# A helical minibinder against acyl carrier protein

Target, a bacterial acyl carrier protein: MEEKEIFEKLIAILKNYTKDPSLLEKATMNTHIIEDLKVNSARLVDVVIKCEDEFGITIEDDEADKIRTIGDAVELVKKKLG

Starting binder, 65 residues: SFSEEEMEEFVRKRTLKILAEVIEEKGGKMSPEFIERYYRILFRILKRLFEEAEAKAEAEEEEAQ

Computed backbone of the complex, before any changes:
């Protein structure tokens, strides 16, 4: 799966967890998920679980808490998909 | 200024409150194992966010002085 496809699927997931989906129109690999996209930090575990289901991967507890940017998530997905 | 123990207790209580709301929202469809995993990941995330917020507030106070 190409990096661009992973990025686009992550954008689609994140749209369900922000108060302002229009913020995703300018999102890049360096965009911070909480600070820039206003994702509800209380629901970040739901985002993690949705990603596992979408990509067919398993995210470890210590990997989940290290994700800050969309790029962090893309790189983790790439690593898990091999 | 929180001690490590006070901070963890605060984060634990907030984690449990959020988890209770999630369990109710999902209509009891969460297994005990899934609930435990949800708690572990949520606690780690909230603890990190709390620590970052404290560090930022401390830095801003120093700049204001």
């Amino acid at each position: 799966m190409e990096e661009k496809e992973i990025f686009e699927k992550l954008i689609a997931i994140l749209k369900n967890y922000t108060k302002d989906p229009s913020l995703l129109e300018k999102a890049t690999m360096n965009t911070h998920i909480i600070e820039d996209l206003k994702v509800n930090s209380a629901r970040l575990v739901d985002v993690v679980i949705k990603c596992e289901d979408e990509f067919g991967i398993t995210i470890e507890d210590d990997e989940a808490d290290k994700i800050r940017t969309i790029g962090d998530a893309v790189e983790l997905v790439k690593k898990k998909l091999g | 200024s929180f001690s490590e123990e006070e901070m963890e207790e605060f984060v634990r209580k907030r984690t449990l409150k959020i988890l209770a709301e999630v369990i109710e929202e999902k209509g009891g469809k969460m297994s005990p194992e899934f609930i435990e995993r949800y708690y572990r990941i949520l606690f780690r995330i909230l603890k990190r966010l709390f620590e970052e917020a404290e560090a930022k507030a401390e830095a801003e106070e120093e700049e204001a002085q």

The site on the target had a nonpolar middle, including Ala42, Leu44, Val45 and Ile49. Around it lay acidic residues (Asp46, Glu52, Asp61, Asp65) and basic ones (Arg43, Arg68). The binder laid its second helix across this surface, with support from its first.

All structures and binding effects here were computed, and none was measured. Edits refer to binder positions, and each mutant was built from and compared with the current lead, initially the starting design.

## The contact face of the second helix

Y38E/E52P was predicted to be strongly deleterious. The binder's Tyr38 had rested against target Val45, Asp46 and Ile49, hydrogen bonding to Asp46, while the binder's Glu52 had paired with target Arg68. The mutant could not be placed reliably. Glutamate may have been repelled by Asp46, and proline may have disrupted the helix, but their effects were not separated.

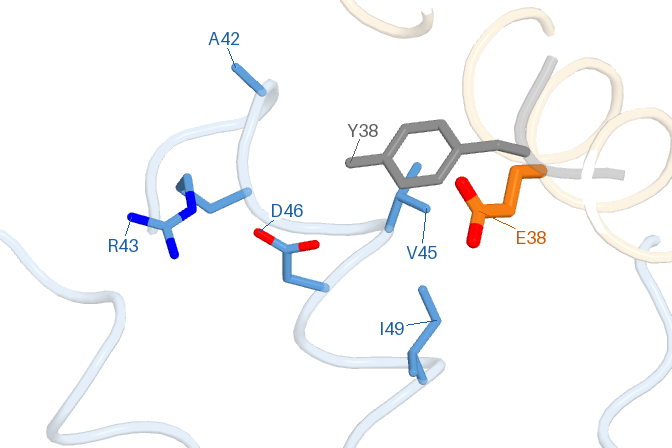
Y38E near target Ala42, Arg43, Val45, Asp46 and Ile49, with the old side chain gray, the new one orange and target residues blue. In every panel, a dashed line is a polar contact in that particular model; a bond that most other predictions lack is treated as absent in the text.

R37V/L42M also came out as strongly deleterious in the prediction, with no dependable binding pose. Binder Arg37 had formed a salt bridge with the target's Glu52 and a hydrogen bond to its Ile59 backbone, neither of which a valine side chain can make. Binder Leu42 had touched target Val45, so the more flexible methionine could also have contributed.

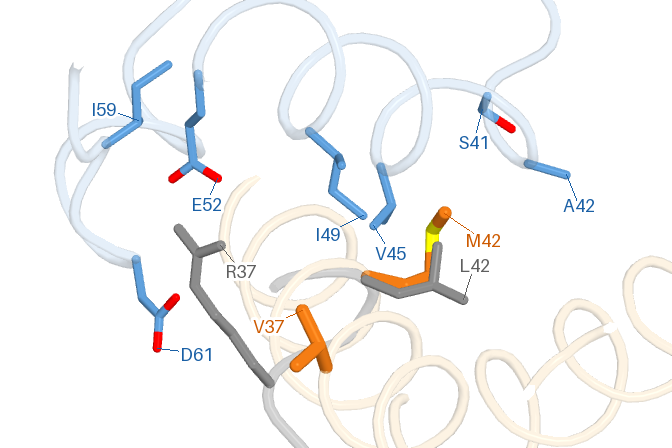
R37V and L42M near target Ser41, Val45, Glu52 and Ile59.

R48M/E60A was predicted to be beneficial and became the current lead. Binder Arg48 had hydrogen bonded to the backbone of target Asp65, but sat close to the positive charge of target Arg68. Methionine lay against both residues, while binder Arg44 now came near target Lys66. Relief of the repulsion with Arg68 plausibly outweighed the lost hydrogen bond. Binder position 60 made no lasting contact in either form, though alanine may have helped by favoring the helix.

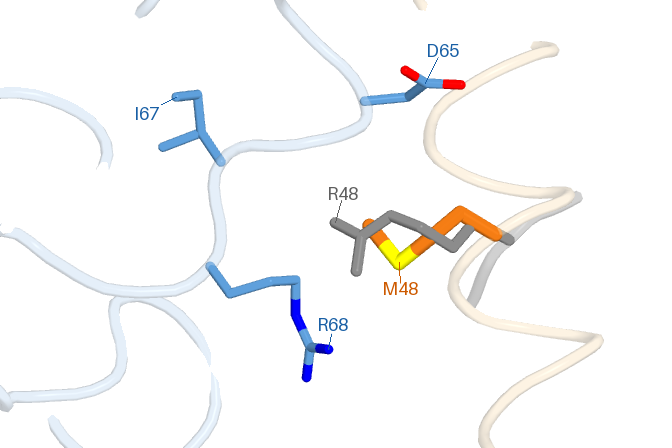
R48M near target Asp65, Ile67 and Arg68.

Y38F, which removed just a hydroxyl, was computed to be beneficial and was carried forward. The binder's ring gave up target Asp46 and Ile49, including the hydrogen bond, and settled against Ala42 and Val45. Binder Lys26 paired with target Asp46 and binder Leu42 reached target Ser41, while binder Ile18 and Ile41 lost contact with target Ala42 and Asp61, respectively. A wholly nonpolar ring apparently suited this patch better.

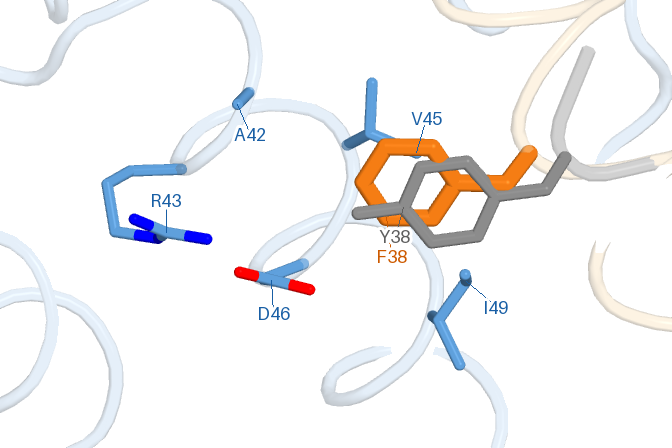
Y38F near target Ala42, Val45, Asp46 and Ile49.

## The charged edge, from target Asp61 to Arg68

For V22I/M48S, the predicted effect was deleterious. Binder Val22 had only grazed target Ala42 and Arg43, and isoleucine made firmer contact with Ala42. At binder position 48, serine replaced methionine's packing against target Arg68 with a hydrogen bond. That packing may have been worth more than the polar contact, although the isoleucine could share the blame.

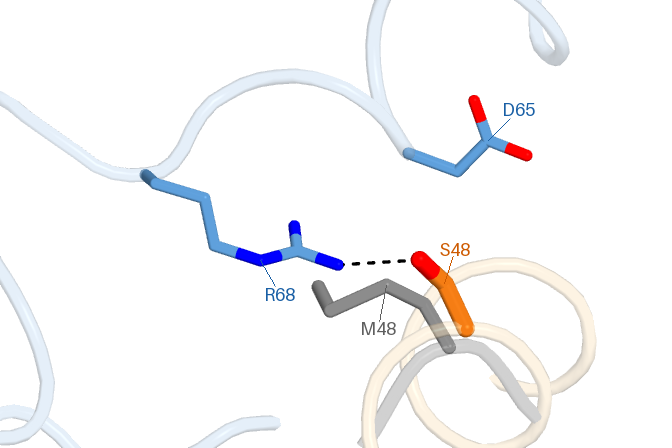
M48S near target Asp65 and Arg68.

R44A was predicted to be neutral and was not kept. Binder Arg44 had lain along target Asp61, Asp62 and Asp65, forming a salt bridge with the last. Alanine still touched Asp61 and Asp65. The bridge therefore seemed to add little, as is common for ion pairs exposed to water.

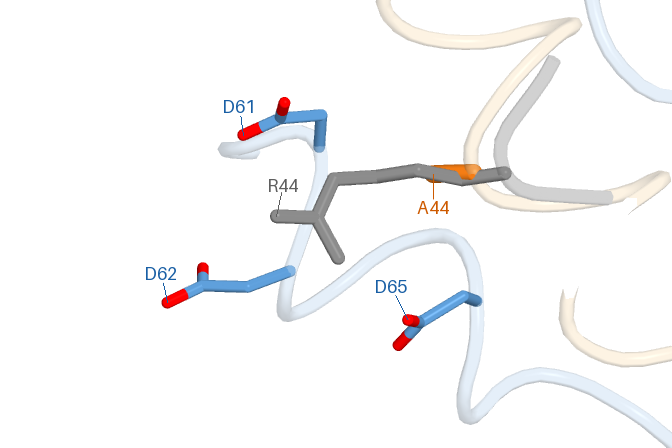
R44A near target Asp61, Asp62 and Asp65.

At the same position, R44N was predicted to be strongly deleterious. Asparagine scarcely reached target Asp61 and Asp65, and binder Phe38 lost contact with target Ala42. Since alanine had been tolerated, the missing charge was an unlikely explanation. Arginine and alanine both favor helices more than asparagine does, so local helix shape and close packing may have mattered more.

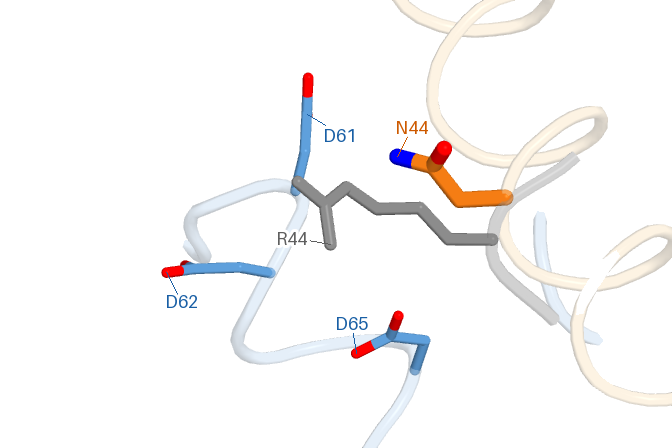
R44N near target Asp61, Asp62 and Asp65.

## The nonpolar middle and the first helix

The prediction for E25L/I45M was strongly deleterious. Binder Glu25 had formed a salt bridge with target Arg43, and binder Ile45 had rested on target Leu44. No trustworthy pose emerged for the mutant. Either losing the ion pair or reshaping the nonpolar contact could have been responsible.

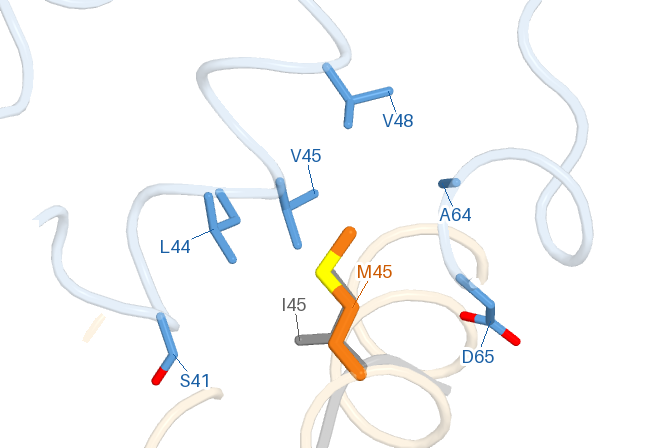
I45M near target Ser41, Leu44, Val45 and Asp65.

L42Q had a strongly deleterious computed effect. Binder Leu42 had covered target Ser41 and Val45; glutamine stayed against Val45 and hydrogen bonded to the Ser41 backbone. Binder Ile18 and Ile41 regained their earlier contacts, but binder Phe38 lost target Ala42. Placing a polar amide against nonpolar surface probably cost more than the hydrogen bond repaid.

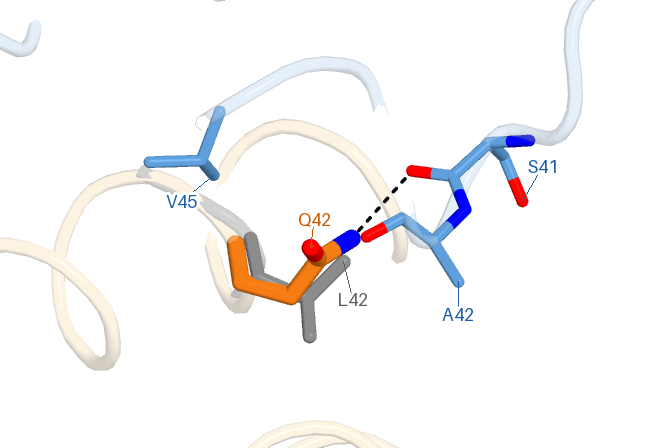
L42Q near target Ser41, Ala42 and Val45.

F2Y/T15S was predicted to be strongly deleterious. Neither binder position, 2 in a loop or 15 in the first helix, touched the target consistently before or after. Binder Phe38 shifted from target Ala42 to Ile49. Direct contacts did not explain the result, which may have reflected a change in the binder's own packing.

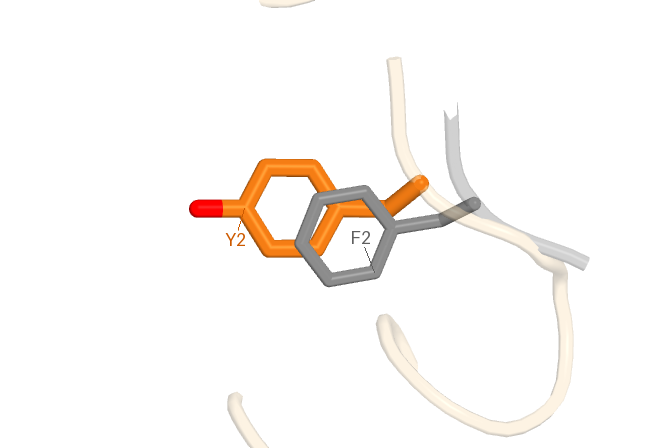
F2Y, with no target residue close enough to be drawn.

With V22L/R44N, the modelled outcome was strongly deleterious, and the binding pose was uncertain. Leucine enlarged a binder side chain that had just brushed target Ala42 and Arg43, while asparagine replaced the arginine lying along the target's aspartates. R44N had been very unfavorable alone, so this mutant revealed little about the leucine.

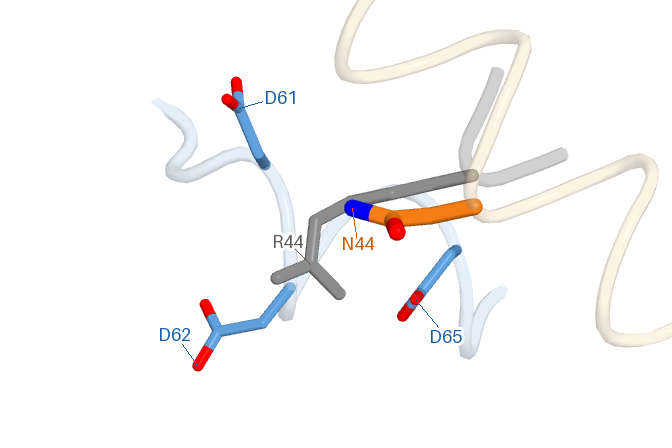
R44N near target Asp61, Asp62 and Asp65.

R40I/I45N was likewise predicted to be strongly deleterious and yielded no reliable complex. Isoleucine could not reproduce the salt bridge from binder Arg40 to target Asp61. Asparagine put a polar group where binder Ile45 had met target Leu44. Either mismatch might have been enough.

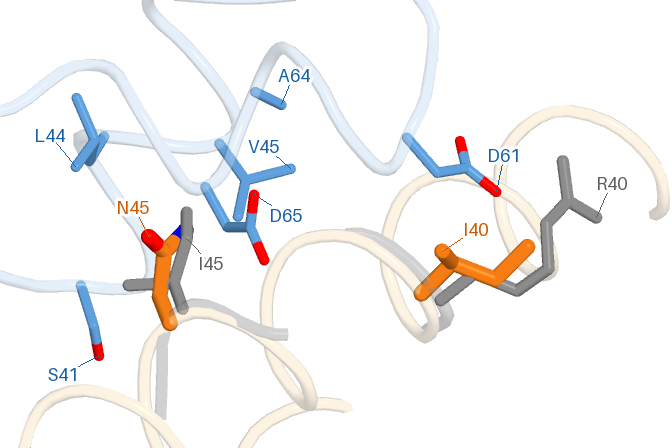
R40I and I45N, laid onto the current lead's pose, near target Leu44, Val45, Asp61 and Asp65.

F38Y/F43Y was computed to be deleterious. Binder Tyr38 returned to target Val45, Asp46 and Ile49, hydrogen bond included, while binder Lys26 lost its bridge to Asp46 and binder Leu42 left target Ser41. Binder position 43 made no persistent contact with either ring. This mirrored the effect of Y38F, suggesting that the restored hydroxyl at 38 accounted for at least part of the loss.

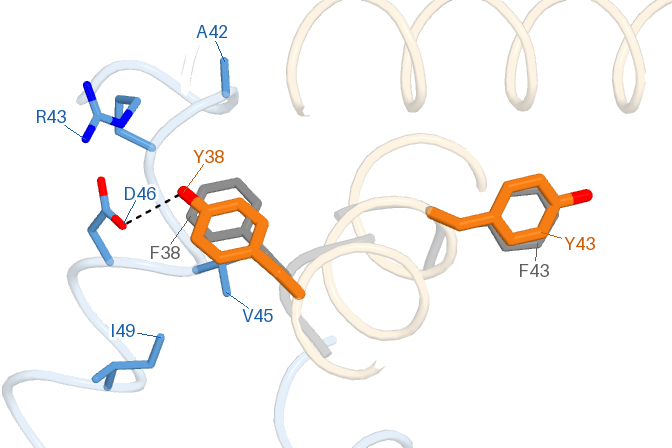
F38Y and F43Y, with target Ala42, Val45, Asp46 and Ile49.

## Polar contacts around the rim

E52W was predicted to be strongly deleterious. The binder's Glu52 had paired with target Arg68, despite lying near the like charge of target Glu35. With tryptophan there, the binder could not be positioned with confidence. The lost salt bridge, the added bulk or both may have been the cause.

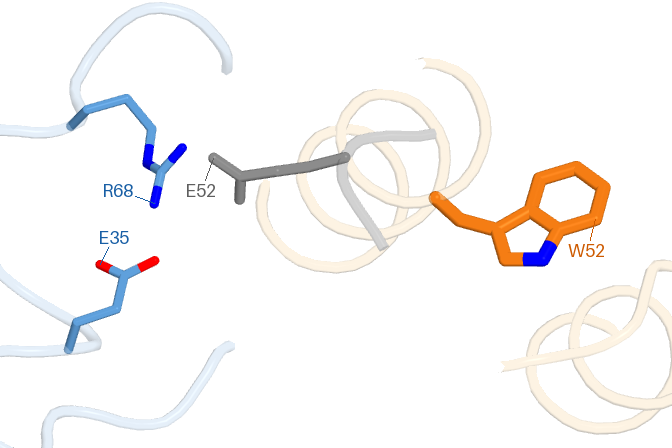
E52W, laid onto the current lead's pose, near target Glu35 and Arg68.

L46N/E51R had a beneficial predicted effect, and both edits joined the current lead. Binder Leu46 had hardly touched target Ser41, whereas asparagine hydrogen bonded to it, and binder Ile45 now leaned on that serine too. A small polar side chain seemed to suit this spot. Binder position 51 had no stable contact before or after, but reversing its charge may have complemented the acidic target, so neither edit could be credited alone.

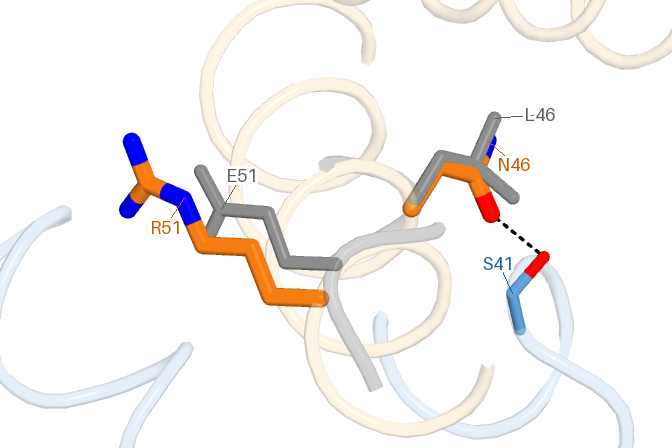
L46N and E51R, with target Ser41.

For R37F, the prediction was strongly deleterious, and no convincing pose was found. Phenylalanine could supply neither the salt bridge from binder Arg37 to target Glu52 nor the hydrogen bond to the target's Ile59 backbone. Consistent with R37V/L42M, this single edit suggested that the arginine served as a polar anchor.

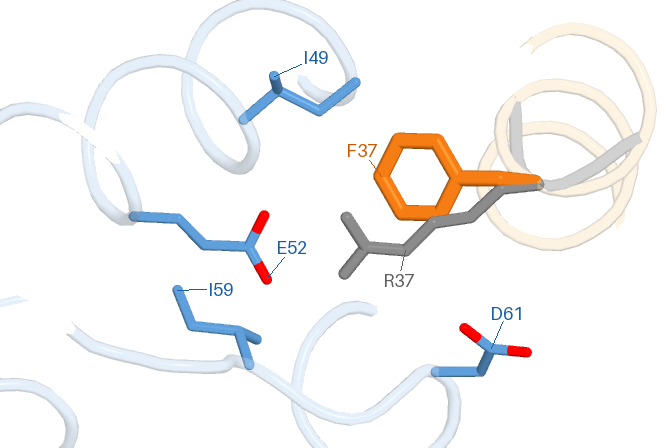
R37F, laid onto the current lead's pose, near target Ile49, Glu52, Ile59 and Asp61.

## The whole interface

The best design carried Y38F/L46N/R48M/E51R/E60A. It was predicted to be far better than the start, and its interface was modelled with confidence.

Final binder: SFSEEEMEEFVRKRTLKILAEVIEEKGGKMSPEFIERFYRILFRINKMLFREAEAKAEAAEEEAQ

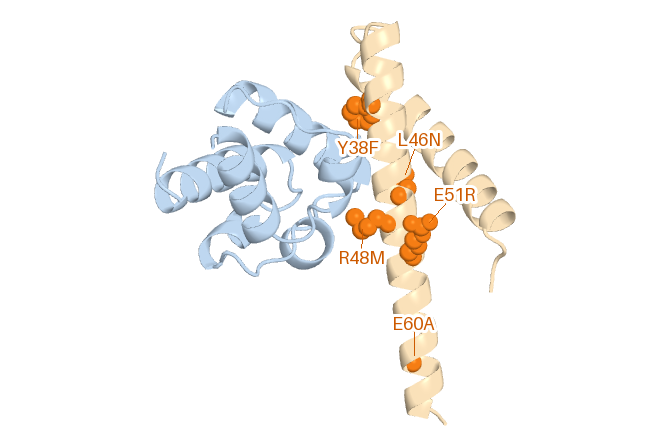
The final complex, with the target pale blue, the binder pale orange and side chains that differ from the start as orange spheres.

The predictions favored a helix with a nonpolar stripe over the target's Ala42, Leu44, Val45 and Ile49. The binder supplied this through Phe34, Phe38, Ile41, Leu42 and Ile45. The clearest preferences were phenylalanine over tyrosine at 38 and leucine over glutamine at 42.

Around that stripe, they favored binder Arg37 facing target Glu52, and binder Glu52 facing target Arg68. Support came only from paired edits for binder Met48 against target Arg68, binder Asn46 beside target Ser41, and the salt bridges of binder Glu25 and Arg40. Binder position 44 accepted arginine or alanine, but not asparagine.

The changes to avoid, as modelled, were polar side chains within the nonpolar stripe and aromatic rings in place of the binder's charges at 37 and 52. A hydrogen bond accompanied a predicted gain at 46, where there had been little packing to lose, but at 38, 42 and 48 the better designs used nonpolar side chains instead.